# A nanobody against a PemK/MazF toxin

Our target was a PemK/MazF family toxin from a type II toxin-antitoxin system of Thermoplasmata.

Here is the target sequence: MIIENLQIWSADVWFEEGTQSKPRPVIVVDSVSYSILQLTSKTEREGYVIKDWEKAGLRKPSVIRTDRLVILRESDFKDYVGTLTERDVEGFLTYLRSNPPYH

And here is the starting nanobody, of 118 residues: QVQLVESGGGLVQAGGSLRLSCAASGSTSSIFESGWYRQAPGKERELVAAILVESGITYYADSVKGRFTISRDNAKNTVYLQMNSLKPEDTAVYYCAAARGILSTIYWGQGTQVTVSS

Computed backbone of the complex, before any changes:
Amino acid sequence: MIIENLQIWSADVWFEEGTQSKPRPVIVVDSVSYSILQLTSKTEREGYVIKDWEKAGLRKPSVIRTDRLVILRESDFKDYVGTLTERDVEGFLTYLRSNPPYH
Amino acid sequence: QVQLVESGGGLVQAGGSLRLSCAASGSTSSIFESGWYRQAPGKERELVAAILVESGITYYADSVKGRFTISRDNAKNTVYLQMNSLKPEDTAVYYCAAARGILSTIYWGQGTQVTVSS
């Protein structure tokens, strides 16, 4: 199983309460440490709004949340979902470089 | 450590062109992204352009799209910024930047002054 930067995976991510949740889409931002950002279909959330979500393998319009960095174990990654289109890579990285996370 | 050395700054008339270069040395094999930022007096440092080393994907600030082009020579570990149709508002110190990952610390050069006269 090869996990690389900018890949979208379905992964087990803990909630704020610390309870295990259903697998949810995440994007890999550091493939060495398994650091990820969560995706949400709540499109009113602050973050990068994915333009080509269907081509990226997502079932719903989605936002990459940039307010919560999570470090996973390799075993938390369940299924490869897809990768961002080139314009969404451009948009996402432009967003991150213009709005650096403080966390 | 990564060391970055910029060159190519200077004074140019509006409508003119200038090419910036940035040579990287040290632990360069781990660079994920190279880029250029700029800072005008009294303003925050802002992204100008960036390029992903592996994929070659580029991205630009809206204010420079269509006028500036970033490129990279991987064999020389050198990134270039071709600046065309320069405007007085492009006047700033331009900083070369390198990052090891998407949310990693950015390494900075010393900066090179670009001044565009009307």

The site on the toxin combined a helical face, running from Glu86 to Ser98, with strand residues such as Leu6, Val29, Asp30 and Leu37 and some nearby loops. In the starting model, the nanobody's CDR2 met the helix through Leu52, Ile57 and Tyr59. Glu33 of CDR1 formed a salt bridge with the toxin's Arg97, which framework Leu47 also touched. From CDR3, Ile102 and Leu103 reached a hydrophobic patch around the toxin's Val29.

Residues are numbered sequentially along each chain, without an antibody numbering scheme. Every structure here, and every rise, fall or absence of change in affinity, is a computed estimate rather than a measurement. Each step altered the running best, the leading design up to that point, and was compared with it.

## CDR2 and position 101 of CDR3

We began with I57N, and predicted affinity was much lower. The nanobody's Ile57 had rested against Glu86 and Val89 of the toxin's helix, whereas the asparagine variant could not be placed reliably on the target. An amide is probably a poor partner for the methyl groups of a valine. The starting design remained the running best.

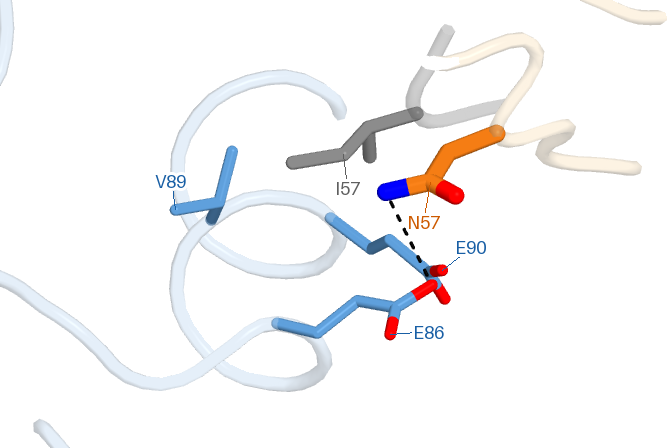
The I57N change near the toxin's Glu86, Val89 and Glu90, with the old side chain gray, the new one orange and target residues blue. These views use one predicted model apiece and draw its polar contacts as dashes; the text goes by what most predictions agree on, which may be fewer bonds.

Step 2 was G101A, which gave a higher predicted affinity. Gly101 in CDR3 had only grazed the toxin's Arg97, while the alanine lay against Asp30. Further along the loop, the nanobody's Leu103 gained a hydrogen bond between its backbone and that of the toxin's Val29. Alanine is less flexible than glycine, so it may have steadied the loop against the strand as well as adding a little contact. This design became the running best.

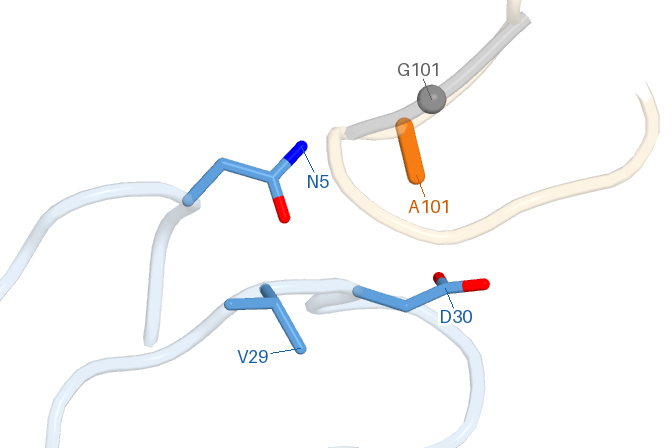
The G101A change, with the toxin's Asn5, Val29 and Asp30.

With L52N in step 3, predicted affinity fell steeply. Leu52 of CDR2 had met the toxin's Leu93, one leucine against another, and without it the modelled binding mode became uncertain. Asparagine is similar in size but polar, which suggests that this spot needed a nonpolar surface. The change was dropped.

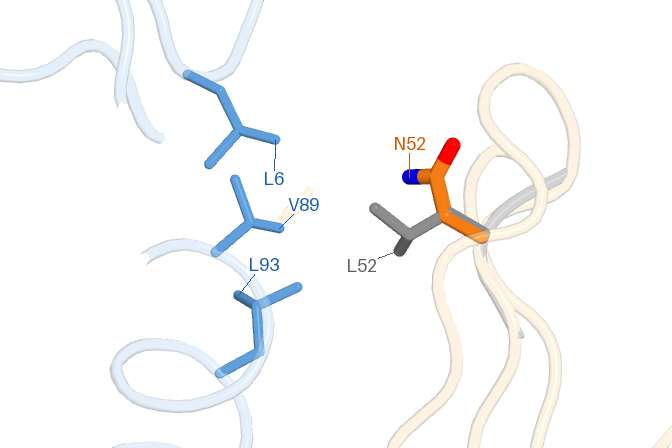
The L52N variant overlaid on the earlier design's pose, near the toxin's Leu6, Val89 and Leu93.

Step 4, Y59M, left predicted affinity much lower. The nanobody's Tyr59 had stretched along the helix, touching Glu90, Leu93, Thr94 and Arg97, and methionine kept only Glu90 and Leu93. In CDR3, Leu103 also lost its backbone bond to the toxin's Val29 and its contact with Leu96. A flexible chain apparently could not stand in for the broad ring, so Tyr59 stayed.

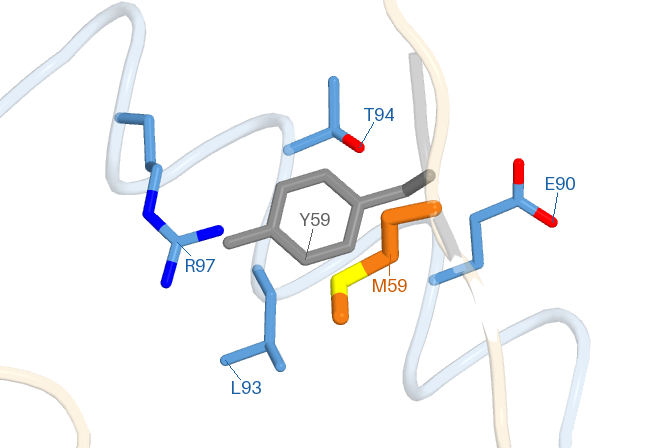
The Y59M change beside the toxin's Glu90, Leu93, Thr94 and Arg97.

For I57V/A101E in step 5, predicted affinity was far below the running best. Ile57 had by now been touching the toxin's Glu90 as well as Glu86 and Val89, and Ala101 had been against Asp30. The variant gave no dependable model of the complex. Valine offers less reach, and glutamate would bring a negative charge close to an aspartate. Either could have been responsible, and neither was kept.

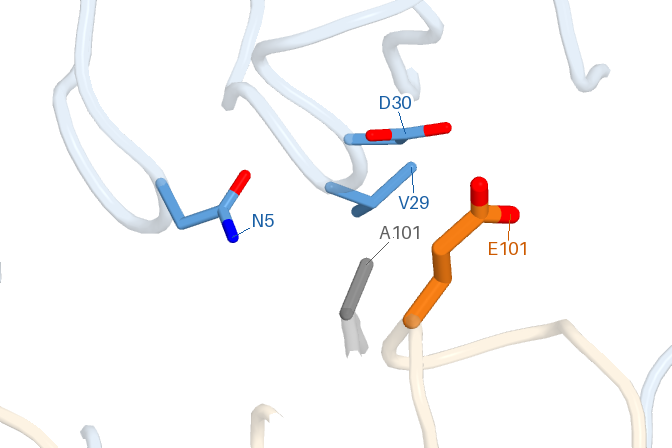
The A101E change, with the toxin's Asn5, Val29 and Asp30.

## CDR3, CDR1 and the helical face

Step 6 combined I102F/L103S, and predicted affinity dropped sharply. Ile102 had contacted the toxin's Leu6, Val29 and Leu93, with its backbone hydrogen-bonded to Arg97. Leu103 had covered Val29, Leu37, Leu96 and Pro101, and both residues had bonded to the backbone of Val29. The variant's position on the toxin was left in doubt. Phenylalanine may have been too bulky, or serine too small and polar for the patch, but this step could not separate the two. We kept the G101A design.

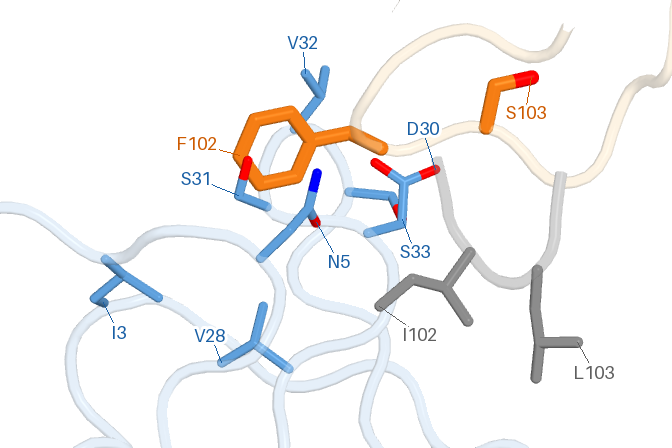
The I102F/L103S variant superimposed on the earlier design's pose, with the toxin's Ile3, Asn5, Val28 and Asp30 to Ser33.

In step 7, F32Y made predicted affinity much lower. Phe32 of CDR1 had leaned on the toxin's Asn5 and Leu6, and tyrosine held only Asn5. Elsewhere, the nanobody's Leu47 lost touch with Arg97, Ile57 lost Glu90, and Leu103 lost its backbone bond to Val29. Perhaps the added polar hydroxyl fitted poorly and shifted the whole nanobody. Phe32 was retained.

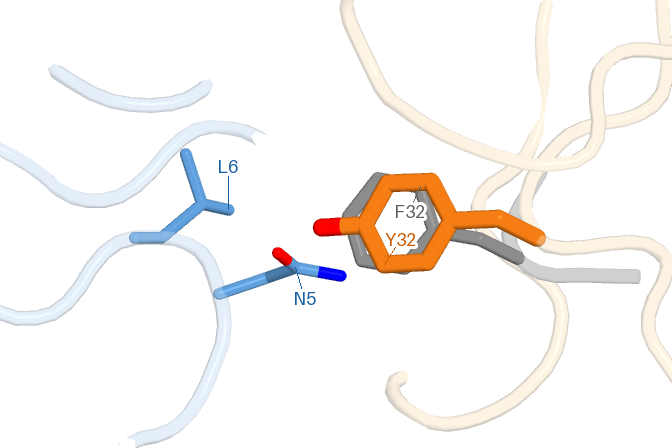
The F32Y change next to the toxin's Asn5 and Leu6.

Predicted affinity for step 8, L52N/R100E, was much lower too. Leu52 again gave up its place against the toxin's Leu93, while Arg100 of CDR3 had only brushed Asn5. No trustworthy arrangement of the complex emerged. L52N had already done comparable damage alone, so we learned little about the charge reversal, and both changes were set aside.

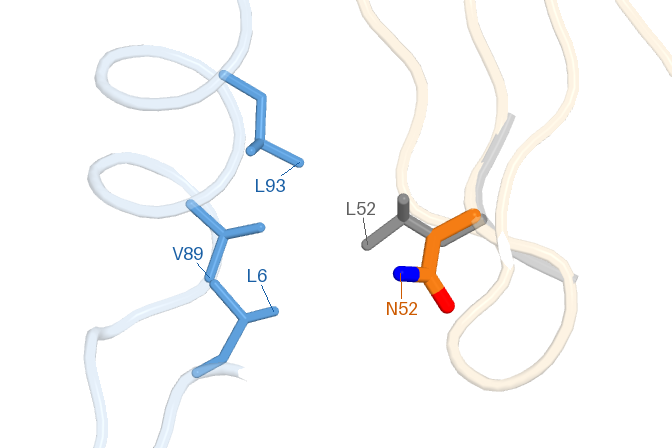
The L52N change, with the variant laid over the earlier design's pose near the toxin's Leu6, Val89 and Leu93.

Step 9, Y59Q/L103V, brought a large decline in predicted affinity. Gln59 still touched the toxin's Glu90 and made hydrogen bonds to its backbone and to Thr94 and Arg97, but lost the tyrosine's contact with Leu93. Val103 kept the toxin's Val29 and Pro101 and picked up Leu69, while losing Leu37, Leu96 and the backbone bond to Val29. The nanobody's Ile102 also lost its bond to Arg97. The new hydrogen bonds apparently did not make up for these losses, though the blame could not be assigned to one change. The running best stood.

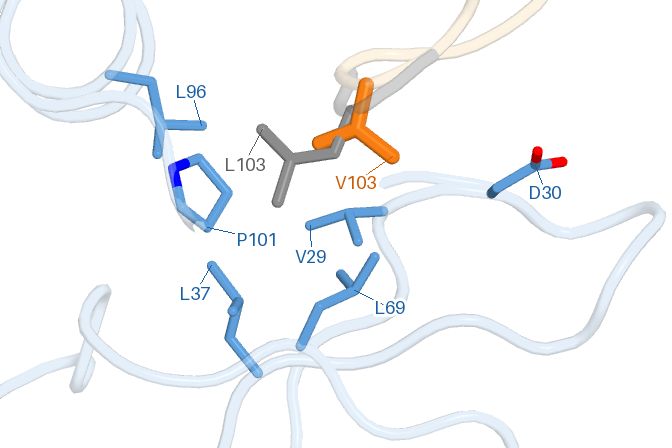
The L103V change among the toxin's Val29, Asp30, Leu37, Leu69, Leu96 and Pro101.

After E33D in step 10, predicted affinity was far lower. Glu33 had formed the salt bridge with the toxin's Arg97, and the aspartate variant had no well-defined placement. Aspartate carries the same charge on a chain shorter by one carbon, so reach probably mattered as well as charge. Glu33 stayed.

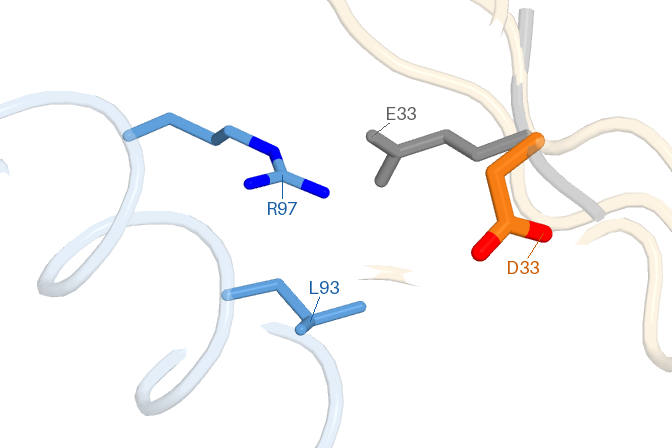
The E33D variant overlaid on the earlier design's pose, with the toxin's Leu93 and Arg97.

## The patch around Val29 and the neighbors of Arg97

Step 11 introduced L103Y, and predicted affinity was higher. Tyrosine preserved the backbone bond to the toxin's Val29 and the contacts with Val29, Leu37 and Leu96. It let go of Pro101 but reached Leu69 and the toxin's own His103. The larger ring plausibly covered more of this mostly hydrophobic patch. The running best now carried G101A/L103Y.

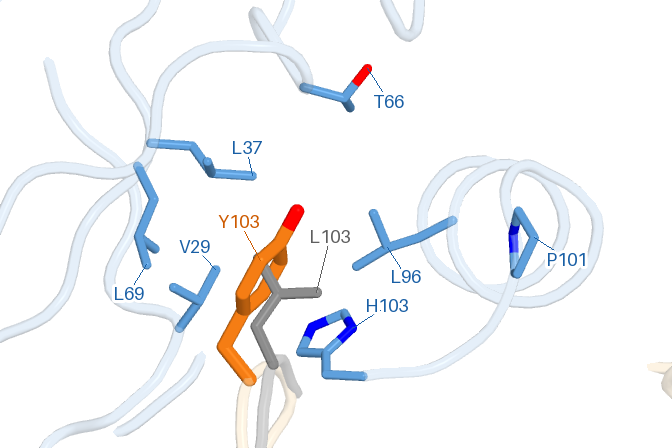
The L103Y change, with the toxin's Val29, Leu37, Thr66, Leu69, Leu96, Pro101 and His103.

With Y59F in step 12, predicted affinity was lower. Phenylalanine touched the same toxin residues as tyrosine, namely Glu90, Leu93, Thr94 and Arg97, so the contacts did not explain the decline. The hydroxyl may have suited these largely polar surroundings. We kept the tyrosine.

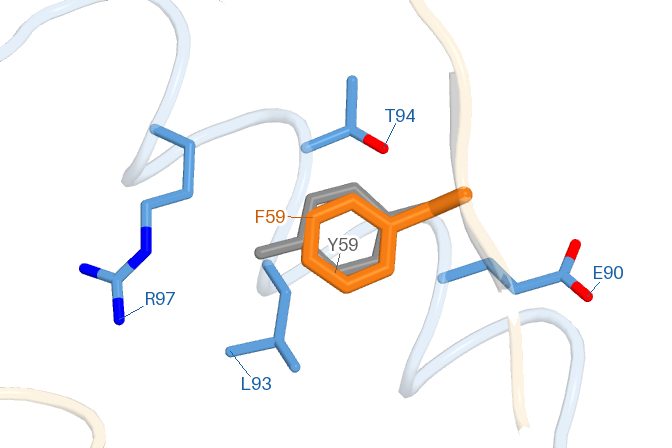
The Y59F change beside the toxin's Glu90, Leu93, Thr94 and Arg97.

Y59L, in step 13, lowered predicted affinity by a wide margin. Like methionine, leucine held the toxin's Glu90 and Leu93 but missed Thr94 and Arg97. Set beside the milder loss with phenylalanine, this suggested that an aromatic ring was what spanned this stretch of helix. The running best was unchanged.

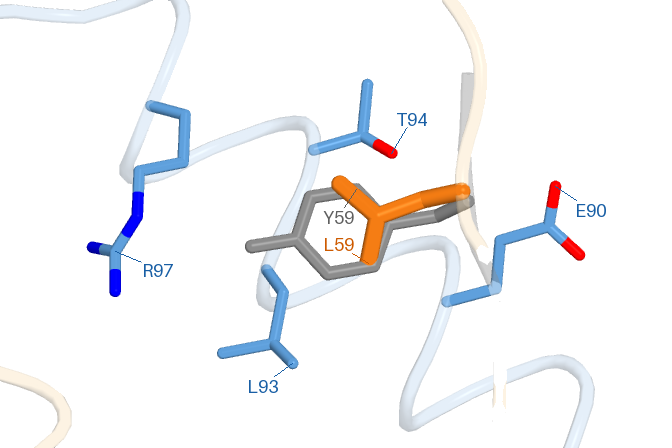
The Y59L change, with the toxin's Glu90, Leu93, Thr94 and Arg97.

Step 14 paired F32Q/Y103N, and predicted affinity came out much lower. Phe32 had covered the toxin's Asn5 and Leu6, and Tyr103 the patch formed by Val29, Leu37, Leu69 and Leu96. With amides in place of both rings, the complex could not be modelled with any certainty. Lost hydrophobic contact was a likely cause, at either position or both, and neither change went forward.

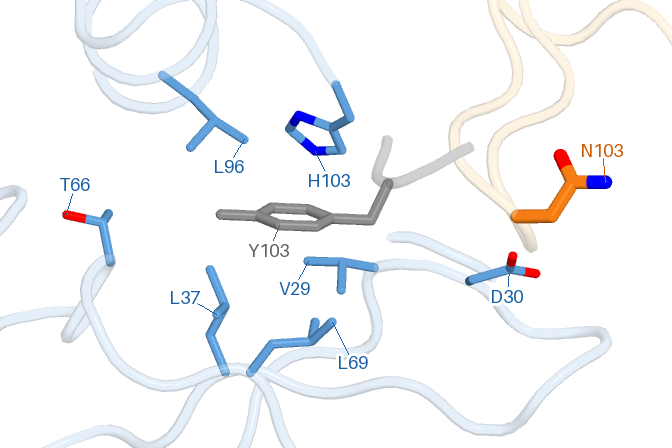
The Y103N change, with the variant superimposed on the earlier design's pose near the toxin's Val29, Leu37, Leu69 and Leu96.

For I106Y in step 15, predicted affinity was lower. Ile106 of CDR3 had touched the toxin's Tyr102. The new tyrosine instead lay against Arg97 and hydrogen-bonded to it, and the nanobody's Tyr59 gained a bond to that arginine too. These gains did not account for the result, although losing the contact with Tyr102 may have outweighed them. Ile106 remained.

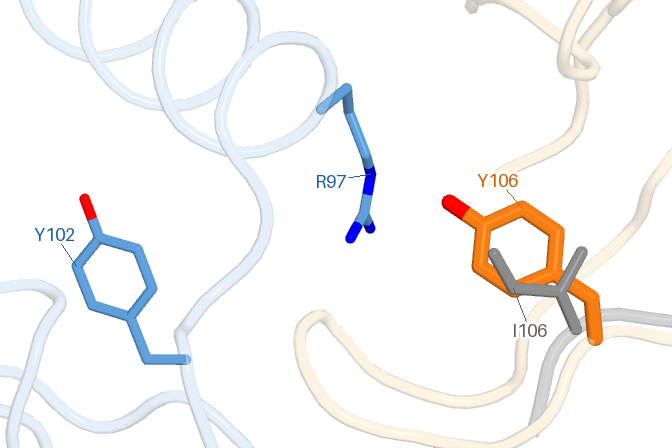
The I106Y change near the toxin's Arg97 and Tyr102.

In step 16, I102V/Y103W raised predicted affinity. Val102 kept the isoleucine's contacts with the toxin's Leu6, Val29 and Leu93, along with its backbone bonds to Val29 and Arg97, and added Phe92. Trp103 kept the backbone bond to Val29 and the contacts with Val29, Leu37, Leu69 and Leu96, trading the toxin's His103 for Pro101. A smaller side chain beside a larger one may have let the loop sit more snugly, but neither change was tried alone. Both were carried forward.

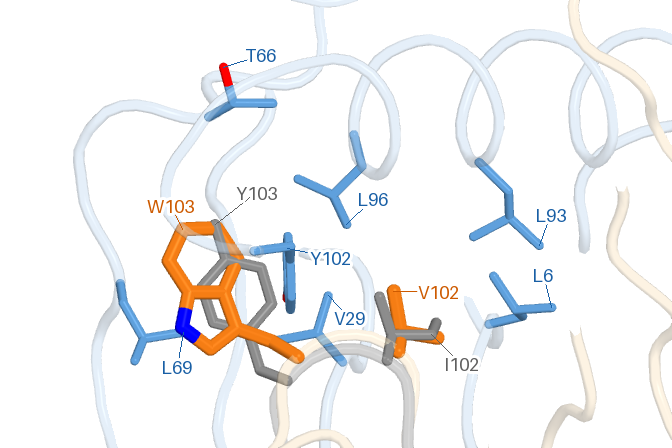
The I102V/Y103W changes, with the toxin's Leu6, Val29, Thr66, Leu69, Leu93, Leu96 and Tyr102.

## The whole interface

That design was the best overall. It differed from the start by G101A/I102V/L103W, all in CDR3, with a much higher predicted affinity and a confidently modelled interface.

Here is its sequence: QVQLVESGGGLVQAGGSLRLSCAASGSTSSIFESGWYRQAPGKERELVAAILVESGITYYADSVKGRFTISRDNAKNTVYLQMNSLKPEDTAVYYCAAARAVWSTIYWGQGTQVTVSS

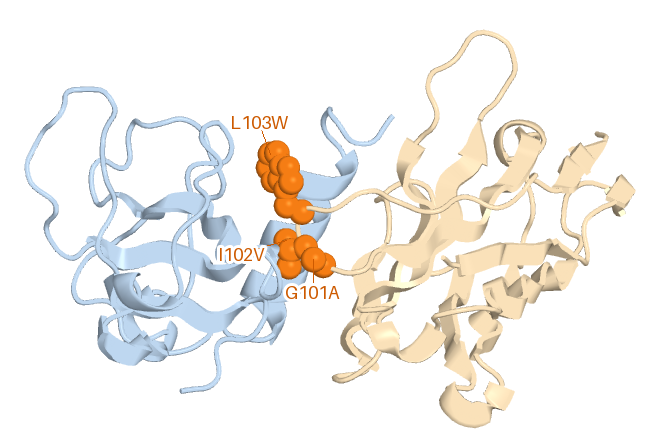
The whole final complex, with the toxin pale blue, the nanobody pale orange and the side chains that differ from the start as orange spheres.

So what did this target want from a binder? At the patch around the toxin's Val29, the predictions favored a small alanine at nanobody position 101, a branched hydrophobic residue at 102 and a large aromatic at 103, with the loop's backbone bonded to Val29. Along the helix, they favored Leu52 against the toxin's Leu93, Ile57 against Val89, and Tyr59 spanning Glu90 to Arg97. They also favored the full length of Glu33 for the salt bridge to Arg97, Phe32 beside the toxin's Leu6, and Ile106 over a tyrosine.

The predictions argued against asparagine at 52 or 57, a hydroxyl on the ring at 32, a shorter acid at 33 and the loss of the ring at 59. Glutamate at 101, phenylalanine at 102 and small or polar residues at 103 also looked unfavorable, though each was seen only alongside another change. Finally, extra side-chain hydrogen bonds did not ensure a higher predicted affinity, and the favored designs were those that kept the hydrophobic surfaces covered and the backbone pairing intact.